Swapping side chains on a minibinder against a bacterial epimerase

The target was a bacterial protein of the dTDP-4-dehydrorhamnose 3,5-epimerase family.

Target sequence: NHSFSTAKGTLRGLHYQSPPHAQGKLVRCGRGSLLDVAVDGRKGSPTYGQWVAEELSYENGRQLWIPAGFLHGFVTLEPDTEIIYKCTDHYAPDCDGAVRFDTVGIDWGFEAETAVLSEKDAAAVSFAEWQSPFEWNDG

Starting minibinder: PAYEEFFDAAGEPPEVMAEVIEEVYRNAAGFVPDEDGVLLLTPEDQAELLRAYRERMRELREEAQ

Modelled complex:
């Protein structure tokens, strides 16, 4: 069970954990609103590199299910936004990875242009250079 | 609220959460056949999933006896 509050315009991602600790995620908004994004990172997938983006808010009550093999990121749309998610596998720091948010073609909207990134996310590899550890034919 | 209740239940254990989501919604009318499993769950979807999740957990507990 993960929970945190962030300032508006906070962007995190795109994140994954590599096998053997790949994670599916169920994401909801506990307060405020966010744009939640998933990218198909499975090599060989017919939809590799395609993405979805959905607004999750406390008011709309939506949740997003993101299977293992997808990259996950978000940008907060209001101050004091709480993002809560559960994962299908435990945090494994040796499997943790990141891909740069603006190298996939995602329409983040105007908030992404003003987003504040962590140093790790700012330094992440481009999607084009990323060597995905996920295989669609499930290896 | 009901949507918090589903979220709180679905993480215990996490592998059952994934199983229930995939089983219940793999053929949902709102998803294209080539959707790769990302699902947007409305509060109504969540209520349905909560019922399915509780039934699955009941079944697993009975099997363990």
């Amino acid at each position: 069970n993960h929970s945190f509050s962030t300032a508006k315009g906070t962007l995190r991602g795109l994140h994954y954990q590599s096998p053997p600790h790949a994670q599916g995620k169920l994401v909801r908004c506990g307060r405020g609103s966010l744009l939640d994004v998933a990218v198909d990172g499975r090599k060989g997938s017919p939809t590799y590199g395609q993405w979805v983006a959905e607004e999750l808010s406390y008011e709309n009550g939506r949740q997003l299910w993101i299977p293992a093999g997808f990259l996950h990121g978000f940008v907060t749309l209001e101050p004091d936004t709480e993002i809560i998610y559960k994962c299908t596998d435990h945090y494994a720091p040796d499997c943790d990875g990141a891909v740069r948010f603006d190298t996939v073609g995602i329409d983040w909207g105007f908030e992404a242009e003003t987003a504040v990134l962590s140093e790790k996310d700012a330094a992440a590899v481009s999607f084009a250079e990323w060597q995905s550890p996920f295989e669609w034919n499930d290896g | 609220p009901a949507y918090e209740e589903f979220f709180d239940a679905a993480g215990e254990p996490p592998e059952v959460m994934a199983e229930v989501i995939e089983e219940v919604y793999r053929n949902a009318a709102g998803f294209v056949p080539d959707e790769d499993g990302v699902l947007l769950l409305t509060p109504e979807d969540q209520a349905e999933l909560l019922r399915a999740y509780r039934e699955r957990m009941r079944e697993l507990r009975e099997e363990a006896q």

Every structure and every effect on binding described here was computed rather than measured.

The first mutant changed the binder's Gly11 to Ser and Leu40 to Glu, which made predicted binding much weaker. Gly11, in a loop, had only grazed the target's Lys86, while Leu40, on the binder's strand, had packed against the target's Glu54, Arg62 and Leu64. The mutant had no reliable pose. A carboxylate beside Glu54 may have been repelled, though the serine could also have contributed.

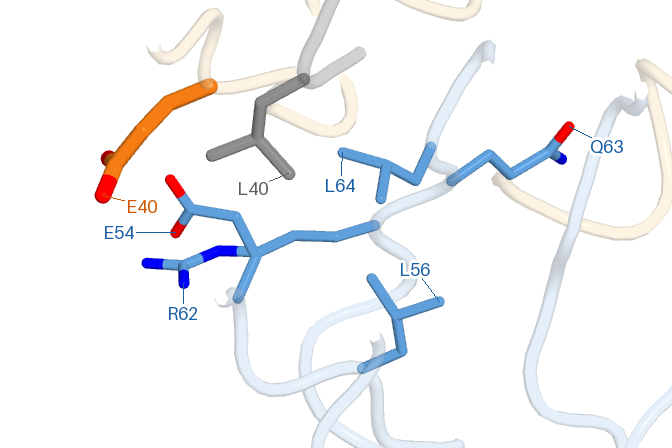
Leu40 to Glu, laid onto the earlier pose near the target's Glu54, Arg62 and Leu64, with the old side chain gray, the new one orange and target residues blue. Here and below, any dashes link polar atoms that lie close in one sampled model; the discussion ignores those that don't recur across predictions.

Following Leu39 to Phe and Leu41 to Tyr, the modelled complex was less stable. These binder strand residues had made backbone-to-backbone hydrogen bonds with the target's Trp65 and Gln63, respectively, and packed against the same partners. No convincing pose emerged, so it is only an inference that the larger rings disturbed this pairing.

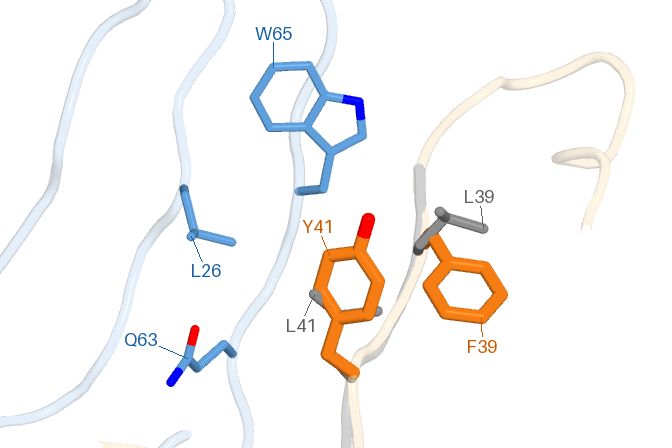
Leu39 to Phe and Leu41 to Tyr, with the target's Leu26, Gln63 and Trp65.

Put simply, Asp8 to Tyr with Leu40 to Trp was predicted to make the binder stick far less tightly. Asp8, in the binder's first helix, had hydrogen bonded through its backbone to the target's Lys86, which a tyrosine could in principle also do. An indole may have been too bulky for Leu40's place against the target's Glu54, Arg62 and Leu64, but the model could not place this mutant with confidence.

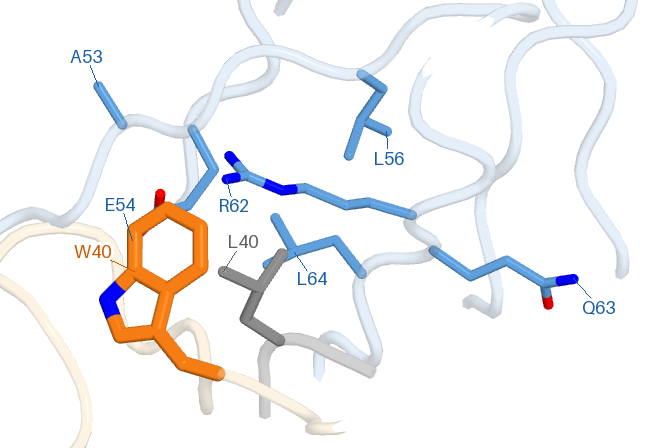
Leu40 to Trp, laid onto the earlier pose near the target's Glu54, Arg62 and Leu64.

Asp8 to Ala together with Ile21 to Val weakened computed binding sharply, leaving no trustworthy pose. Ile21, in the binder's second helix, had rested on the target's Trp65, and valine, a carbon shorter, might have fallen short of the ring. Asp8 had now been replaced in both this mutant and the previous one, so its loss was just as plausible a cause.

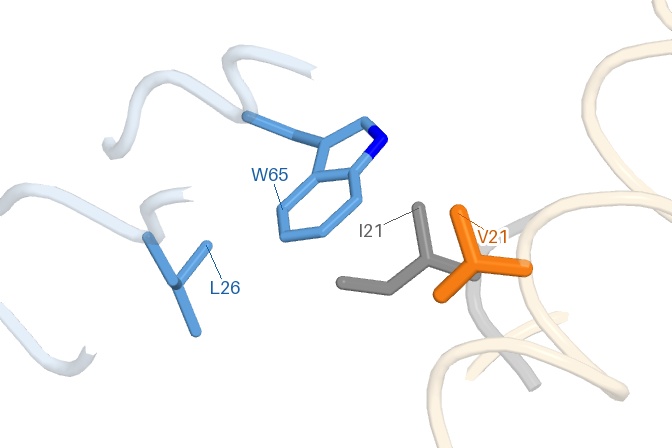
Ile21 to Val, laid onto the earlier pose beside the target's Leu26 and Trp65.

After the single swap Glu35 to Val, the predicted complex was more stable. The glutamate, in the loop before the binder's strand, had made no lasting contact, whereas valine packed against the target's Gln50, Trp51, Val52 and Phe70. The binder's Asp36 lost its contact with Phe70. Covering this largely hydrophobic patch with a small nonpolar side chain probably explained the gain, and the Val35 mutant became the baseline.

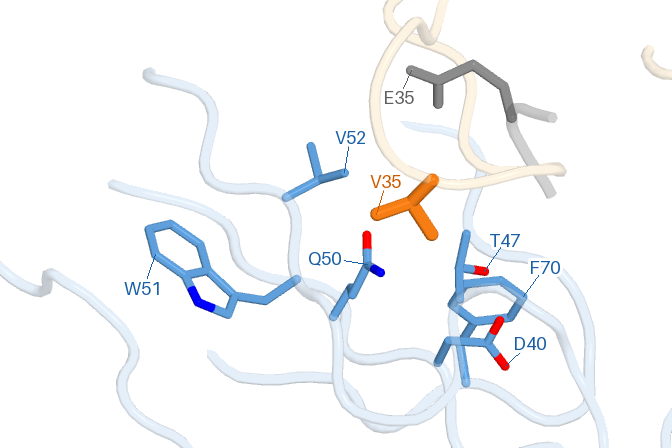
Glu35 to Val, with the target's Gln50, Trp51, Val52 and Phe70.

With Ala47 to Glu, the binder was expected to stick about as tightly as before. Neither side chain at this position in the binder's third helix made steady contact with the target, so the added charge presumably had little to act on. The baseline kept Ala47.

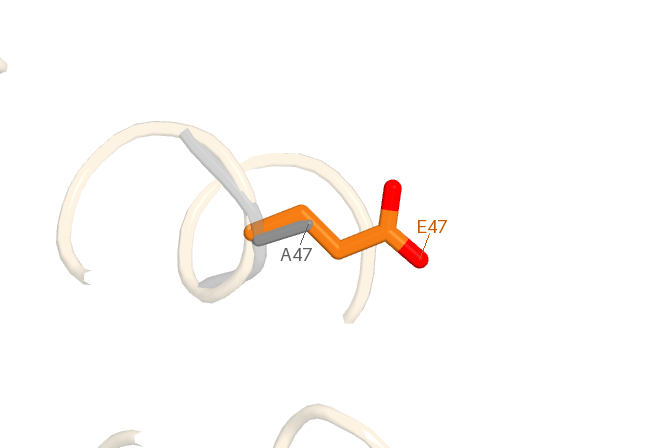
Ala47 to Glu, with no target residue near enough to be drawn.

Phe7 to Leu and Gln46 to His made predicted binding weaker. Phe7, in the binder's first helix, had lain among the target's Leu26, Arg28, Gln63, Ile84, Tyr85 and Lys86, with a backbone hydrogen bond to Lys86. Gln46, in the third helix, had hydrogen bonded to the target's Gln63 and the backbone of Gly61. The mutant's pose was too uncertain to read, and either loss could have mattered.

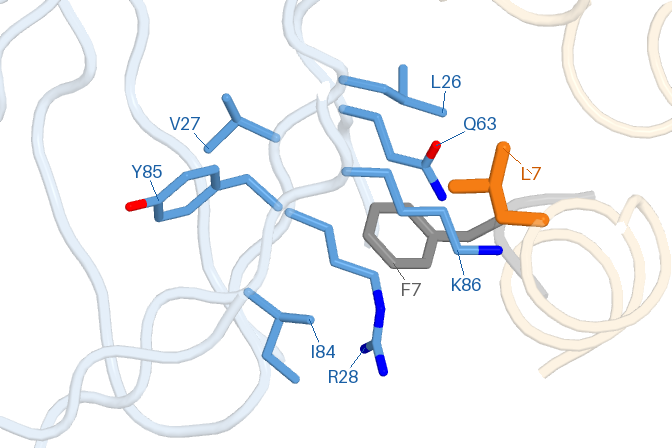
Phe7 to Leu, laid onto the earlier pose among the target's Leu26, Arg28, Gln63, Ile84, Tyr85 and Lys86.

Following Glu4 to Lys, the computed complex was about equally stable. Near the binder's N terminus, the glutamate had only brushed the target's Arg28 and Tyr58, and the lysine packed against Arg28. Perhaps the nearby like charge offset that packing. The swap was not kept.

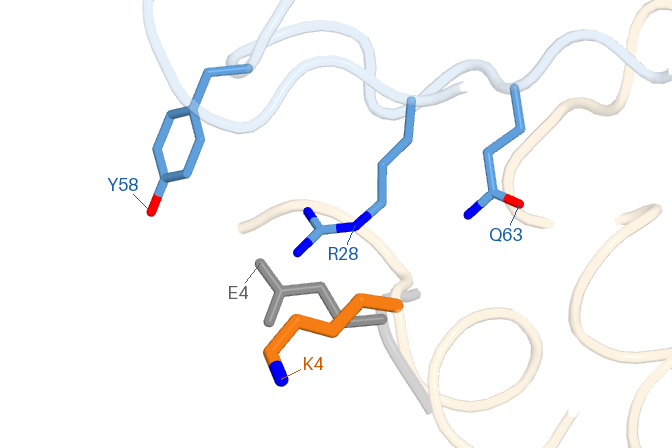
Glu4 to Lys, with the target's Arg28, Tyr58 and Gln63.

Ile21 to Asp with Pro43 to His gave a binder predicted to hold on much less tightly, with no dependable pose. Ile21 had supplied a nonpolar surface to the target's Trp65, a role for which a short, charged aspartate is poorly suited. Pro43, at the start of the binder's third helix, had sat against the target's Gly61, and replacing its compact, rigid ring may have added to the cost.

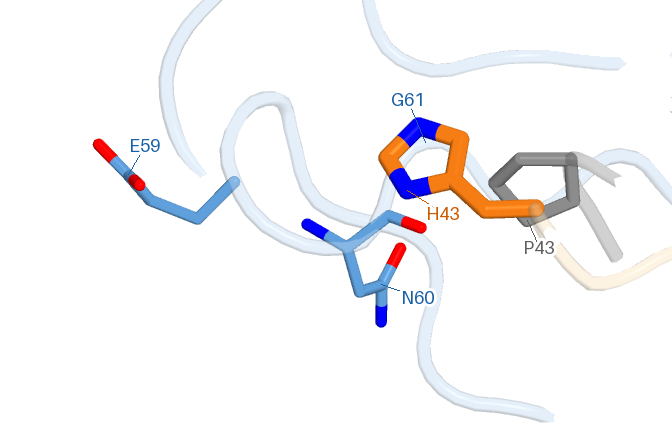
Pro43 to His, with the target's Glu59, Asn60 and Gly61.

Phe7 to Leu, this time with Gly37 to Asp, weakened modelled binding. Leu7 held none of the phenylalanine's contacts, and the binder's Tyr3 and Asp8 lost their backbone hydrogen bonds to the target's Gln63 and Lys86. In the loop, Asp37 merely skimmed the target's Trp65 and Pro67, as glycine had, along with Arg42 and Phe70. The contacts pointed toward the vacated Phe7 site, without clearing Asp37.

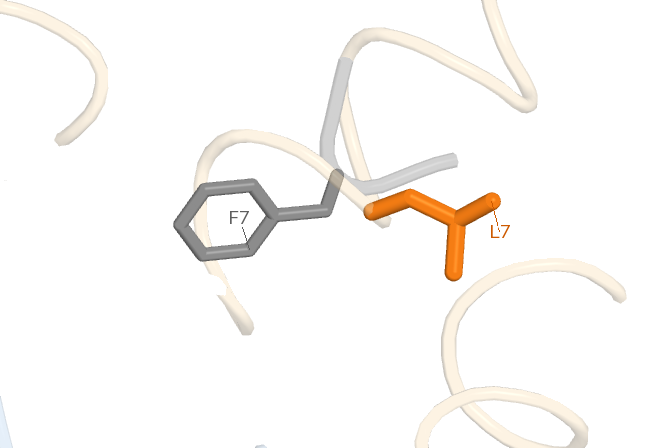
Phe7 to Leu, with the old binder laid onto the new pose and no target residue close enough to be drawn.

After Leu40 to Lys, the predicted stability of the complex was essentially unchanged. Lysine still packed against the target's Glu54 and Leu64, gave up the contact with Arg62, and formed a salt bridge with Glu54. Its aliphatic stem apparently stood in for leucine, while the ion pair brought no net benefit. The baseline retained Leu40.

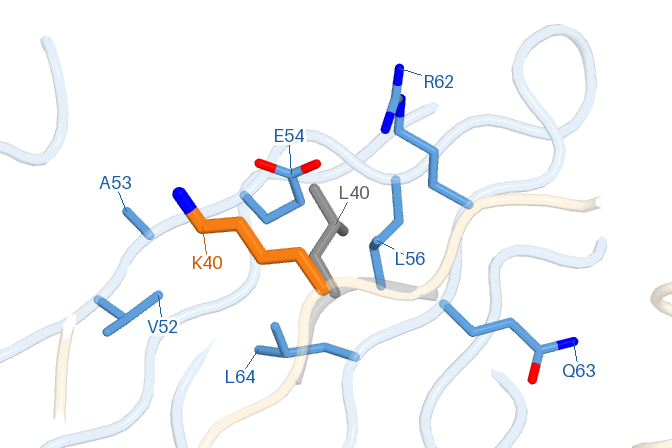
Leu40 to Lys, with the target's Glu54, Arg62 and Leu64.

Leu41 to Asn plus Gln46 to Thr was predicted to loosen the binder's grip greatly. Both original residues had packed and hydrogen bonded at the target's Gln63, and no credible pose remained. Asparagine offers less nonpolar surface than leucine and favors strands less, and threonine was probably too short to reproduce the glutamine's bonds.

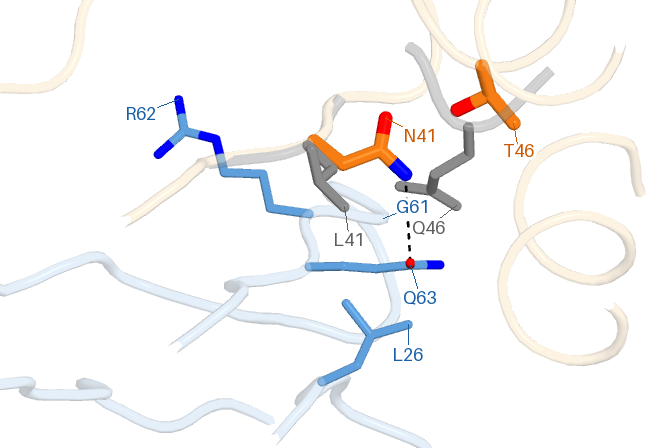
Leu41 to Asn and Gln46 to Thr, with the target's Leu26, Gly61, Arg62 and Gln63.

Phe7 to Val and Val32 to Ala made computed binding weaker. Position 32, in a binder loop, had no steady contact before or after. Val7 kept only a faint touch on the target's Arg28. The binder's Tyr3 shifted from Gly61 onto Arg28 and Gln63, and the backbone hydrogen bonds of Tyr3 and Asp8 again disappeared. Valine, like leucine, seemed unable to fill the space of the aromatic ring.

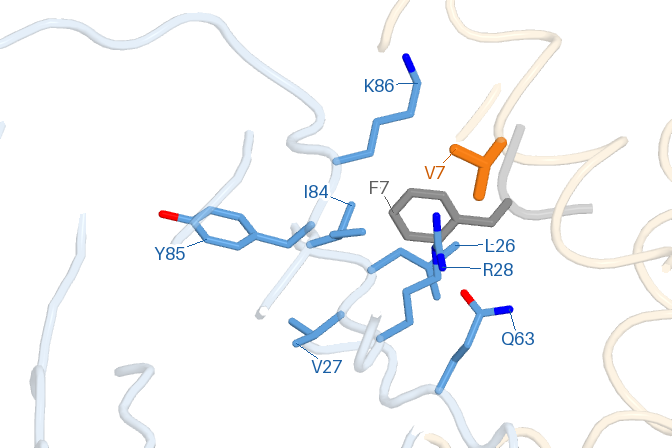
Phe7 to Val, with the target's Leu26, Arg28, Gln63, Ile84, Tyr85 and Lys86.

Following Glu19 to Asp and Asp34 to Leu, the modelled complex was more stable. Position 19, in the binder's second helix, made no steady contact in either form. Asp34 had made none either, but Leu34 packed against the target's Val52 and Glu54, while the binder's Val35 let go of Gln50 and Trp51, and Tyr3 of Gly61. Trading an acid for a hydrophobic group beside Val52 and the acidic Glu54 was the likelier source of the gain, although the swaps were not tested apart. Both entered the baseline.

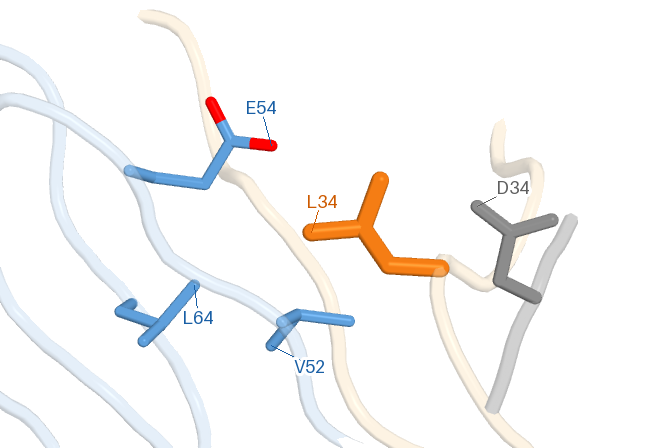
Asp34 to Leu, with the old binder laid onto the new pose beside the target's Val52, Glu54 and Leu64.

With Phe7 to Trp and Pro14 to Trp, the binder was expected to stick less tightly. Trp7 retained all the phenylalanine's partners. In the second helix, Pro14 had touched only the target's Thr88, whereas Trp14 also reached Trp65, Lys86 and Cys87, hydrogen bonding to the Cys87 backbone. Meanwhile the binder's Tyr3 and Asp8 lost their backbone hydrogen bonds, and Met17 left Lys86. The contacts did not clearly explain the result, though the two indoles may have strained the fit.

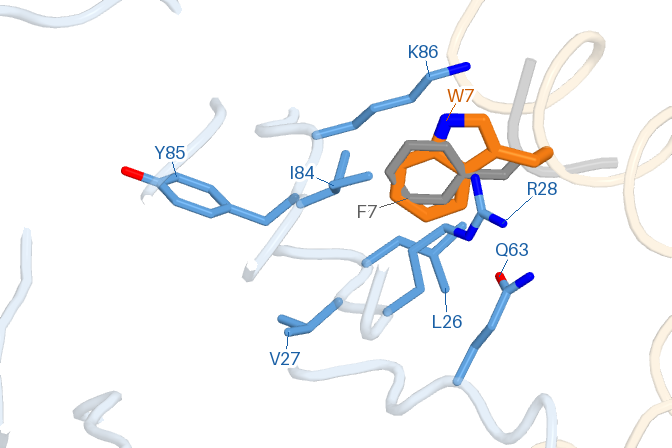
Phe7 to Trp, with the target's Leu26, Arg28, Gln63, Ile84, Tyr85 and Lys86.

Phe6 to Leu with Ile21 to Leu lowered predicted binding. Phe6, in the binder's first helix, had packed on the target's Leu26, which Leu6 hardly reached, and Leu21 lost hold of the target's Trp65. The binder's Phe7 also left Gln63, and Asp8 and Ala10 lost their backbone bonds to Lys86. Shape seemed to matter here as well as hydrophobicity.

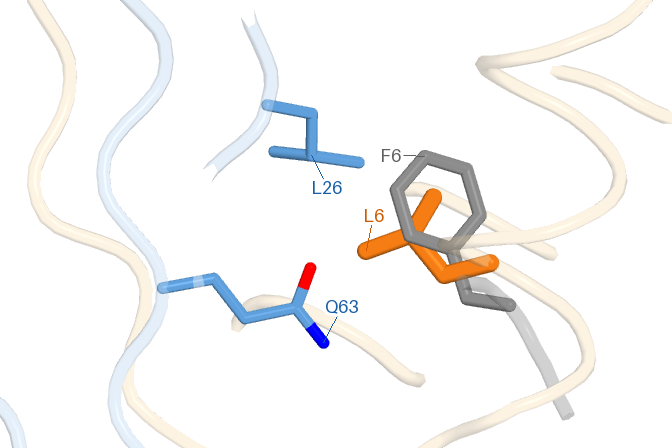
Phe6 to Leu, with the target's Leu26 and Gln63.

After Glu22 to Arg and Leu41 to Tyr, the computed complex was far less stable. Tyr41 preserved the backbone pairing and packing with the target's Gln63, so a ring here need not break that pairing. Arg22, in the second helix, lost the glutamate's glancing contact with the target's Trp65. The binder's Phe6 came off Leu26, while Tyr3 regained Gly61. These modest changes did not account for so large a drop.

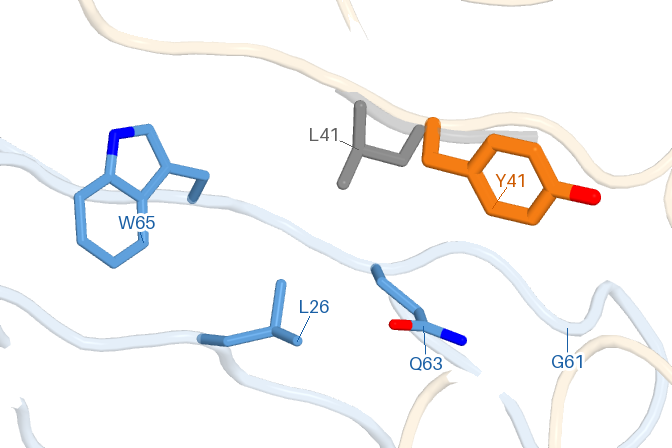
Leu41 to Tyr, with the target's Leu26, Gly61, Gln63 and Trp65.

Put simply, Glu4 to Tyr with Pro14 to Trp made the binder stick more tightly in the predictions. Glu4 had no steady contact in the baseline, but Tyr4 packed against the target's Arg28, Tyr58 and Gly61 and hydrogen bonded to the Tyr58 backbone. A tyrosine ring can lie against arginine while offering a hydroxyl, which may explain why it suited this spot. Trp14 added the target's Lys86 to the proline's contact with Thr88. Elsewhere in the binder, Glu22 gained a hydrogen bond to Trp65 and Ile21 reached Leu26, while Asp8 and Gln46 lost their bonds to Lys86 and Gly61, and Leu40 left Leu64. Both swaps were kept, though neither could be credited alone. Trp14 was evidently tolerable alongside Phe7, which cast suspicion on Trp7, or the tryptophan combination, in the earlier mutant.

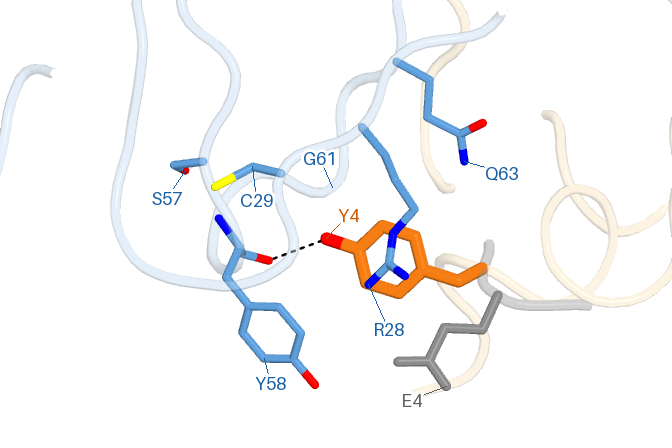
Glu4 to Tyr, with the target's Arg28, Tyr58 and Gly61.

That mutant was the best of the run, carrying Tyr4, Trp14, Asp19, Leu34 and Val35. Its modelled interface was confident, and it was predicted to bind far better than the starting design.

Final minibinder: PAYYEFFDAAGEPWEVMADVIEEVYRNAAGFVPLVDGVLLLTPEDQAELLRAYRERMRELREEAQ

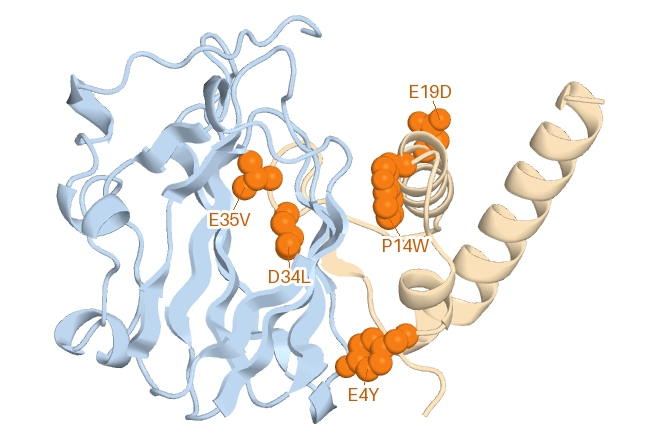
The whole final complex, with the target pale blue, the binder pale orange and the side chains that differ from the start as orange spheres.

For this target, the predictions favored a short binder strand paired with the target's Gln63 and Trp65, with leucines at 39 and 41 and leucine or lysine at 40. They favored phenylalanine at binder position 7, in the site around the target's Leu26, Arg28, Ile84 and Lys86, supported by Phe6 and Met17 on Leu26 and Ile21 on Trp65. The gains came at the edges, with nonpolar loop residues at 34 and 35 joining Val38 over the target's Val52 and Phe70 patch, and with Tyr4 near Arg28 and Tyr58 together with Trp14 near Lys86 and Thr88. The predictions argued against resizing Phe7, shrinking Phe6, putting an acid or a bulky ring at 40, or replacing Asp8, Ile21, Leu39, Leu41, Pro43 or Gln46, although all those warnings came from paired swaps. Adding charge alone, at 4, 40 or 47, brought no predicted gain.